# Redesigning a minibinder against a halobacterial methyltransferase domain

The surface this 66-residue binder covers is mostly loops, where acidic side chains mingle with isoleucines and prolines beside a pair of strand leucines. It belongs to a methyltransferase type 11 domain-containing protein from Halobacteria.

Target sequence: MDTPLLLDVGGGRNPEPEHLNVDLRSIPEVDIIAAADELPISDETIDRVHVNSLVPHLNDYNRAFEEWSRVLKPGGDLIVAATHAHSTGIVQDADHRSWSWTSETPAYFDHEHPFAYYNKTELDLIECDVVAWARPDRKWLYPWSWAFSQTVKRITPEVADELMKLPFSGGRVRARYRKRVLEDDLA

Starting binder: MEEPPDIIIYNFGNPPKLAKKLEKIAKHPKNIKAFVLFIVEDPSKVEKIIEEYSKKYPQFEFEIEQ

This is the structural model for those sequences.
Amino acid sequence: MDTPLLLDVGGGRNPEPEHLNVDLRSIPEVDIIAAADELPISDETIDRVHVNSLVPHLNDYNRAFEEWSRVLKPGGDLIVAATHAHSTGIVQDADHRSWSWTSETPAYFDHEHPFAYYNKTELDLIECDVVAWARPDRKWLYPWSWAFSQTVKRITPEVADELMKLPFSGGRVRARYRKRVLEDDLA
Amino acid sequence: MEEPPDIIIYNFGNPPKLAKKLEKIAKHPKNIKAFVLFIVEDPSKVEKIIEEYSKKYPQFEFEIEQ
């Protein structure tokens, strides 16, 4: 069984285990020095692309998604996690340059979405979740963080977006896409 | 390498961490052509490894940049 090629775009100093690490910075943890929207990788070479917490730092989401789709093999996975629009982290990080995600944002990159014409991707959105974080930084917040996380697990992502407006709430939007497999009609 | 590479990989003088990644690329069912660039202050740290890997993986190209 062949080992899949895994790519972590914007992995920085703490890339996903077993992934080739892409980052603009020339630091020891990086394997591929490149912009997220211009990868030195041939078409359909990669089995899986992970993007964690990079999205708010991008200048052009559409170009980036098109590039990630380009390097993915048909049937390959794209997994994107972004800080939720109502999380404290959106306003704390000095390098944030763009707006953030709600649970409805990932669908804009699904092939079948009414506004899919914004970009040229061949991706199917398989899964979209709001994942609430536990806040271990303050002991008195643990019951809230636990209860919030349990509630978010039991409701739709759309309702979870509204709950993220509550004080002391935090979380991420996580989306998984599959690159479309075109039927070989020459057979 | 006469054809453009499929992947360009950088390494900053830690060749053992790279070895596992190169093995995965070499074993991939598609014959992936990698260009590996070692960024090191002292080329002698990687010359032996480049010689070894060039023989083991003729599809890869290895260069040094200081």

The binder presents its first strand, its first helix and the loops that follow them. Each step changes the parent sequence, meaning the best binder so far. All structures here are models, so every effect on binding is a prediction rather than a measurement.

## Step 1: D6->Y, I7->E, P29->N

On the binder's first strand, D6 hydrogen-bonds to target S42, and I7 rests against target I32 and T45. Loop residue P29 touches target D2. Carrying these changes, the binder is probably far weaker than its parent. It finds no reliable pose, perhaps because E7 brings charge into a hydrophobic contact.

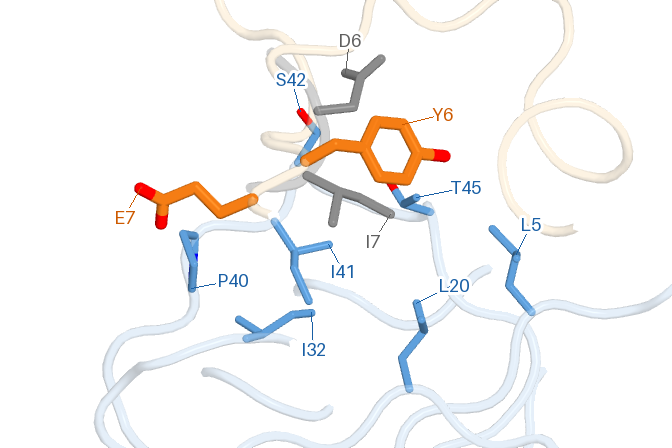
I7->E and D6->Y overlaid on the parent's pose near target I32, S42 and T45, with old side chains gray, new ones orange and target residues blue. Throughout, dashed lines are the polar contacts of just the one model drawn; the text counts only contacts that most of the models share.

## Step 2: D6->E, K20->L, K24->R

D6 bonds to target S42, while helix residues K20 and K24 form salt bridges with target E18. For this variant, predicted affinity declines. Its placement is uncertain, but leucine cannot form a salt bridge, which may contribute.

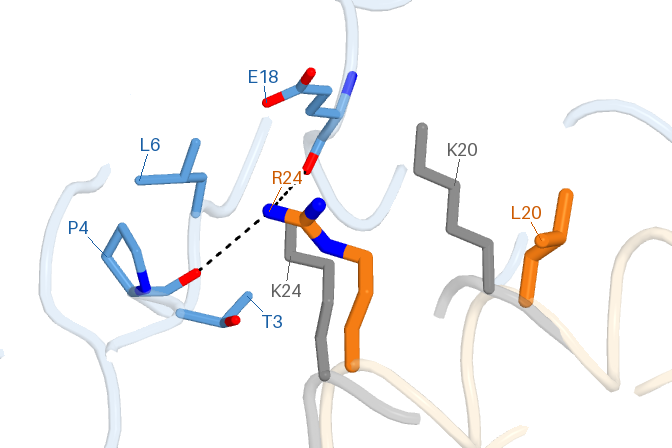
K24->R and K20->L near target T3 and E18.

## Step 3: K27->Q, H28->N

Helix residue K27 has no steady partner. H28, in the following loop, lies against target L5 and hydrogen-bonds to target D47 and K73. With both changes in place, modelled binding is stronger, and this becomes the parent sequence.

Q27 hydrogen-bonds to target T3, and N28 keeps the polar contacts while giving up L5. Elsewhere, binder I32 also leaves L5, and binder K17 engages target P28 and D31. Neutral amides plausibly suit this mixed-charge patch, though neither change is tested alone.

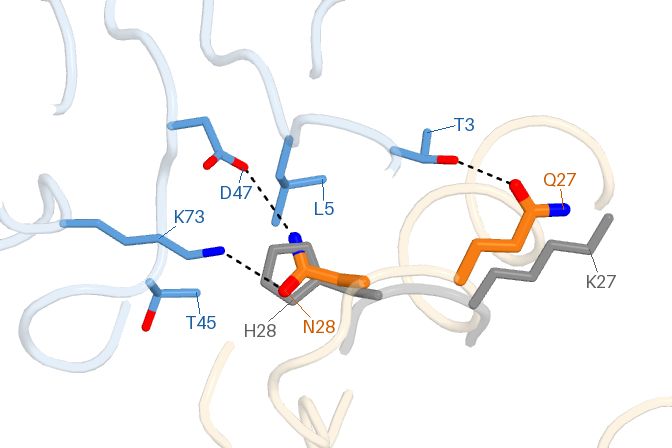
H28->N and K27->Q near target T3, L5, D47 and K73.

## Step 4: D6->E, Y10->W, I32->L

Binder D6 holds target S42, and binder I32 touches target T45. On the strand, Y10 pairs backbones with target D31 and leans on target I33. This variant is probably a much weaker binder. No dependable pose emerges; tryptophan may be too bulky here.

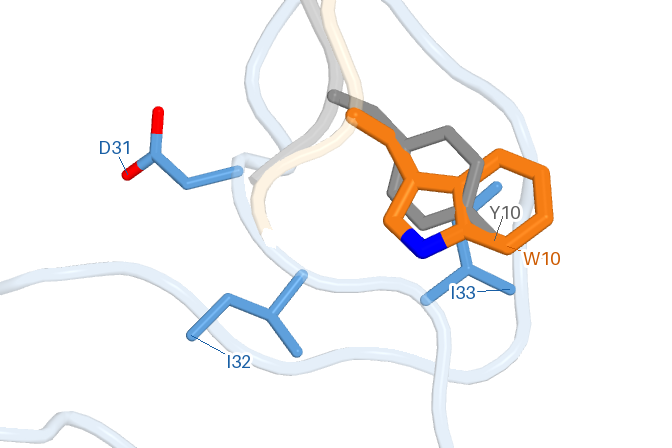
Y10->W beside target D31, I32 and I33.

## Step 5: I7->V, K21->S, I32->V

Binder I7 contacts target I32 and I41, and binder I32 meets target T45. Helix residue K21 lies along target L20 and pairs with target D31. Predicted affinity drops sharply. The model cannot place the binder, possibly because the shorter side chains leave gaps.

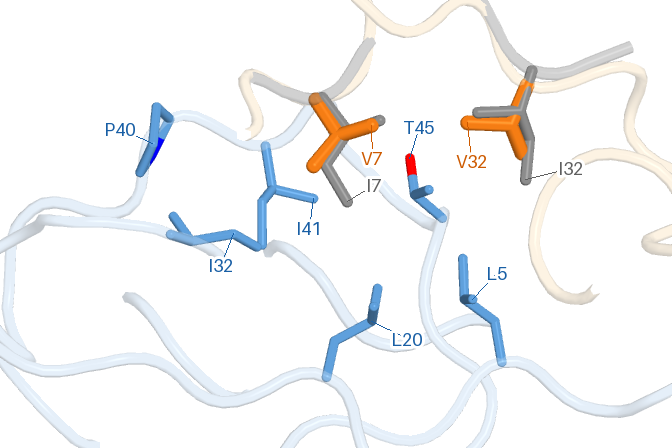
Binder changes I7->V and I32->V near target L5, I32, I41 and T45.

## Step 6: I8->L, I9->T

In mid-strand, I8 sits against target P40 and I9 only grazes target D31. With these changes, modelled binding is far weaker. There is no trustworthy pose to explain why, though leucine favors strands less than isoleucine and threonine sheds hydrophobic surface.

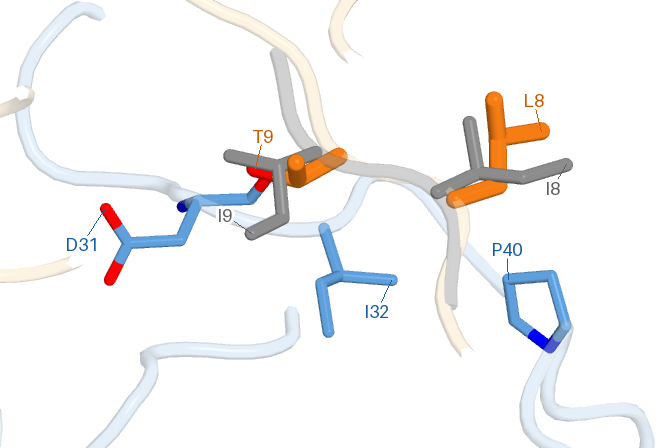
I8->L and I9->T near target D31, I32 and P40.

## Step 7: K17->W, K20->M, I32->N

Binder K17 reaches target D31 and the P28 backbone, K20 pairs with target E18, and binder I32 touches target T45. Carrying these changes, the binder is probably much weaker. Its pose is unresolved, and removing positive charges that face an acidic surface is a plausible cause.

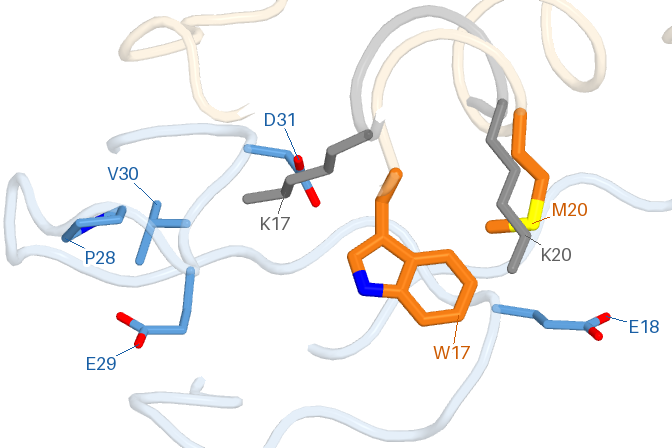
K17->W and K20->M near target E18, P28 and D31.

## Step 8: Y10->L, F12->E, K17->Y

Binder Y10 and K17 both engage target D31, while loop residue F12 covers target S26, I27 and P28. For this variant, computed affinity falls steeply. No convincing complex forms, perhaps because the lysine is lost and a carboxylate faces a largely nonpolar patch.

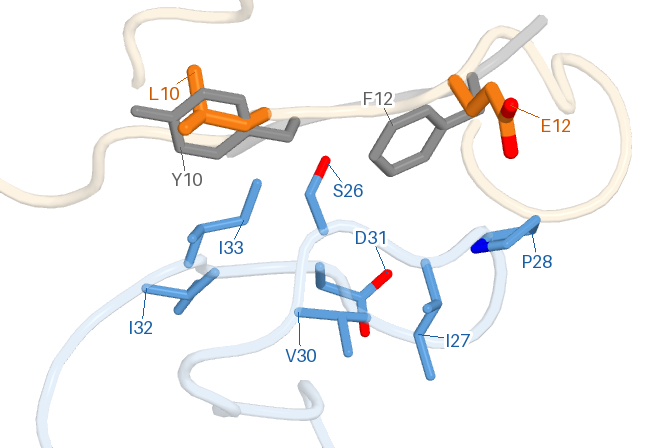
F12->E and Y10->L overlaid on the parent's pose near target I27, P28 and I33.

## Step 9: D6->A, K24->R, P29->S

Binder D6 bonds to target S42, and P29 touches target D2. K24 contacts target T3 and holds target E18 by both side chain and backbone. With these changes, predicted binding is weaker.

A6 keeps only backbone bonds to S42. R24 retains the salt bridge but moves its backbone contact to target P4, and S29 hydrogen-bonds to D2. Contacts also appear elsewhere, so the decline has no clear explanation.

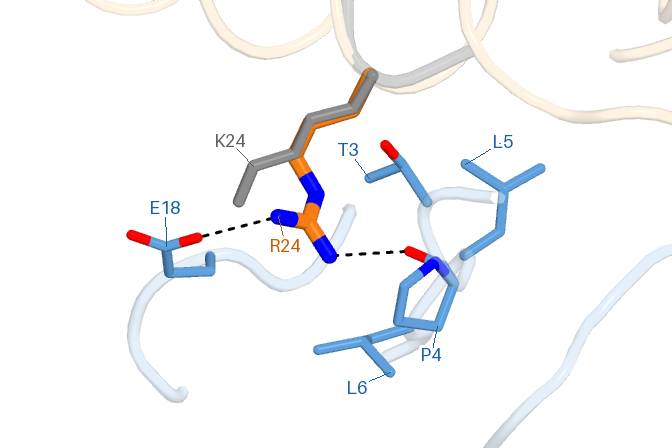
K24->R near target T3, P4 and E18.

## Step 10: K17->R, K21->Y, K30->R

Binder K17 and K21 share target D31, and loop residue K30 bonds to the backbone of target D43 and E44. This binder is probably far weaker than its parent. It has no settled pose. Since the arginines preserve charge, suspicion falls tentatively on the bulky tyrosine.

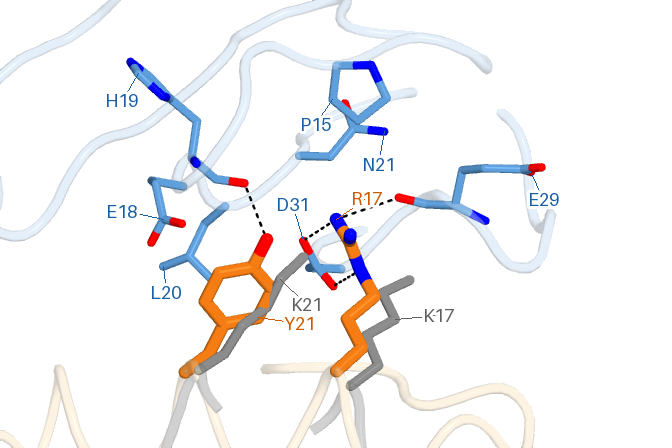
K21->Y and K17->R near target E18, L20 and D31.

## Step 11: E3->S, I9->L, K21->N

Binder E3 has no steady partner, I9 brushes target D31, and K21 spans target L20 and D31. For this variant, predicted affinity improves, making it the new parent sequence.

S3 stays free, L9 nestles against target I32, and N21 keeps the L20 contact while hydrogen-bonding to D31. A salt bridge at position 21 therefore looks dispensable. The added hydrophobic contact may help, as may removing negative charge, but their shares cannot be separated.

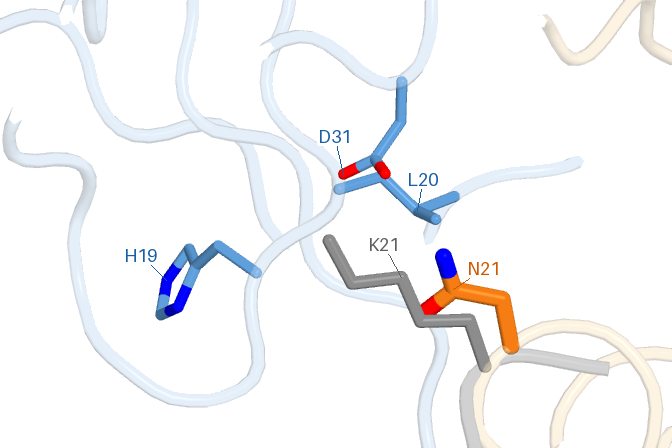
K21->N near target H19, L20 and D31.

## Step 12: D6->L, F12->Y, N28->D

Binder D6 bonds to target S42, and F12 covers target S26 to P28. N28 now only skims its neighbors, including target D47 and K73. With these changes, modelled binding is weaker.

L6 keeps only backbone bonds, and Y12 adds a hydrogen bond to S26. D28 meets target L5 and pairs with K73, but lies close to D47. That repulsion, with backbone bonds lost by binder K17 and K30, may outweigh the gains.

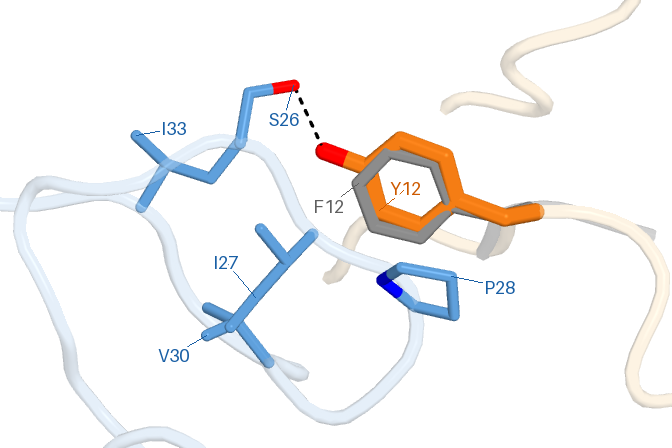
F12->Y against target S26, I27 and P28.

## Step 13: D6->F, L37->I, K45->E

Binder D6 holds target S42, whereas L37 in the second strand and K45 in the second helix make no lasting target contact. Carrying these changes, the binder is probably stronger, and all are carried forward.

F6 preserves the backbone bonds and lays its ring against target P40 and S42, a plausible gain in packing. I37 and E45 still lack partners, though they could act through the fold.

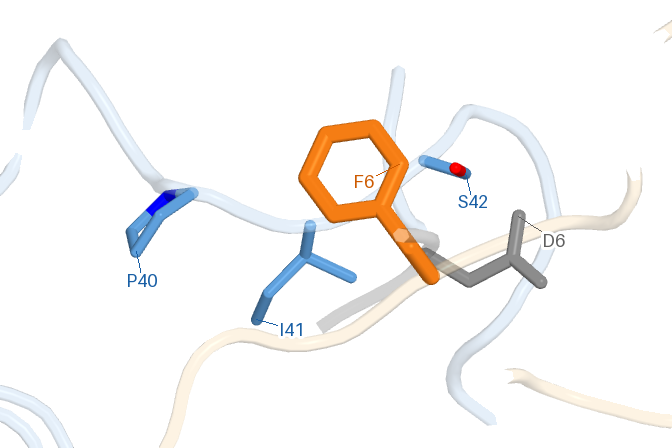
D6->F beside target P40, I41 and S42.

## Step 14: F6->D, N31->P, Y53->L

Binder F6 rests on target P40 and S42. Loop residue N31 and second-helix residue Y53 have no steady partners. For this variant, predicted affinity holds steady, so the parent sequence stays.

D6 restores its hydrogen bond to S42, binder N28 and K30 regain polar contacts, and P31 and L53 remain unengaged. This cautions against crediting phenylalanine alone for the previous gain.

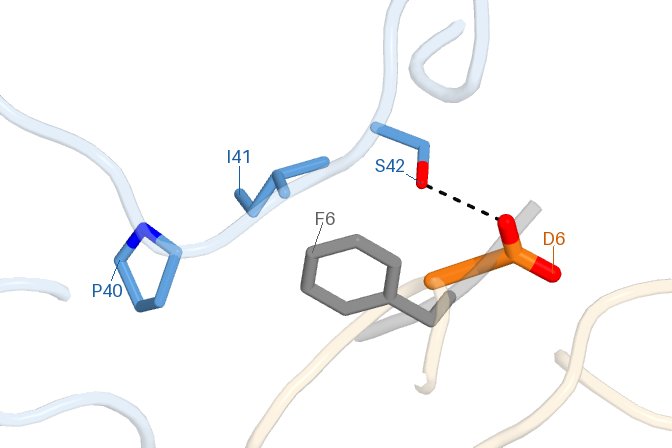
F6->D beside target P40, I41 and S42.

## Step 15: F12->I, K17->R

Binder F12 covers target S26 to P28, and K17 holds target D31 and the backbone of P28 and E29. With both changes, modelled binding is about the same, and the parent is kept.

I12 loses P28, which binder N14 picks up. R17 keeps the salt bridge and bonds to the backbone of target H19 and E29. These exchanges may roughly cancel.

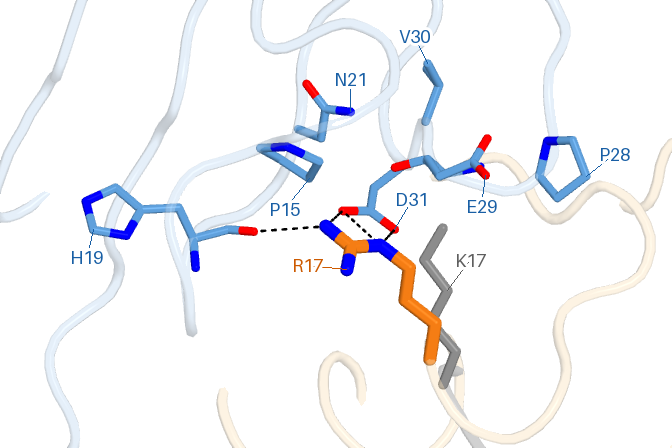
K17->R near target H19, E29 and D31.

## The resulting binder

The best design comes from step 13 and combines E3->S, D6->F, I9->L, K21->N, K27->Q, H28->N, L37->I and K45->E. It has a confidently modelled interface and is predicted to bind far better than the start.

Final binder: MESPPFIILYNFGNPPKLAKNLEKIAQNPKNIKAFVIFIVEDPSEVEKIIEEYSKKYPQFEFEIEQ

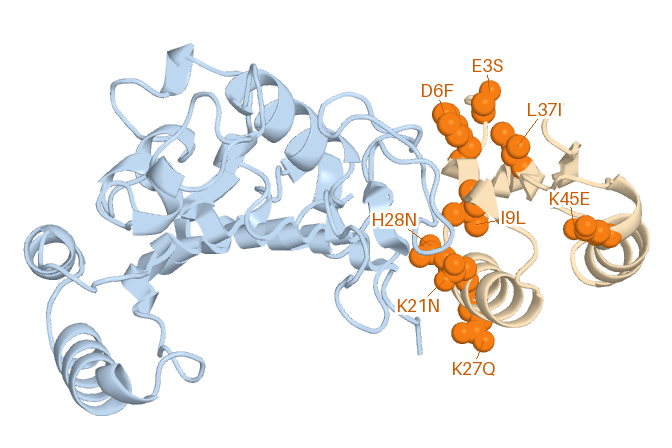
The whole final complex, with the target pale blue, the binder pale orange and changed side chains as orange spheres.

## What this target wants

The predictions favor a binder strand whose backbone pairs with target S42, P40 and D31 through positions 6, 8 and 10. Binder I7, I8, L9 and Y10 supply hydrophobic cover for target I32, I33, P40 and I41. Position 6 accommodates phenylalanine or aspartate, and position 12 favors a hydrophobic residue over target I27.

Along the binder's helix, the models favor positive charge at 17, facing target D31, and lysines at 20 and 24, facing target E18. Neutral amides suit positions 21, 27 and 28.

They disfavor acids at binder positions 7, 12 and 28, aromatics at 17 and 21, and replacing binder I32. Because changes always come in groups, these preferences remain inferences about individual positions.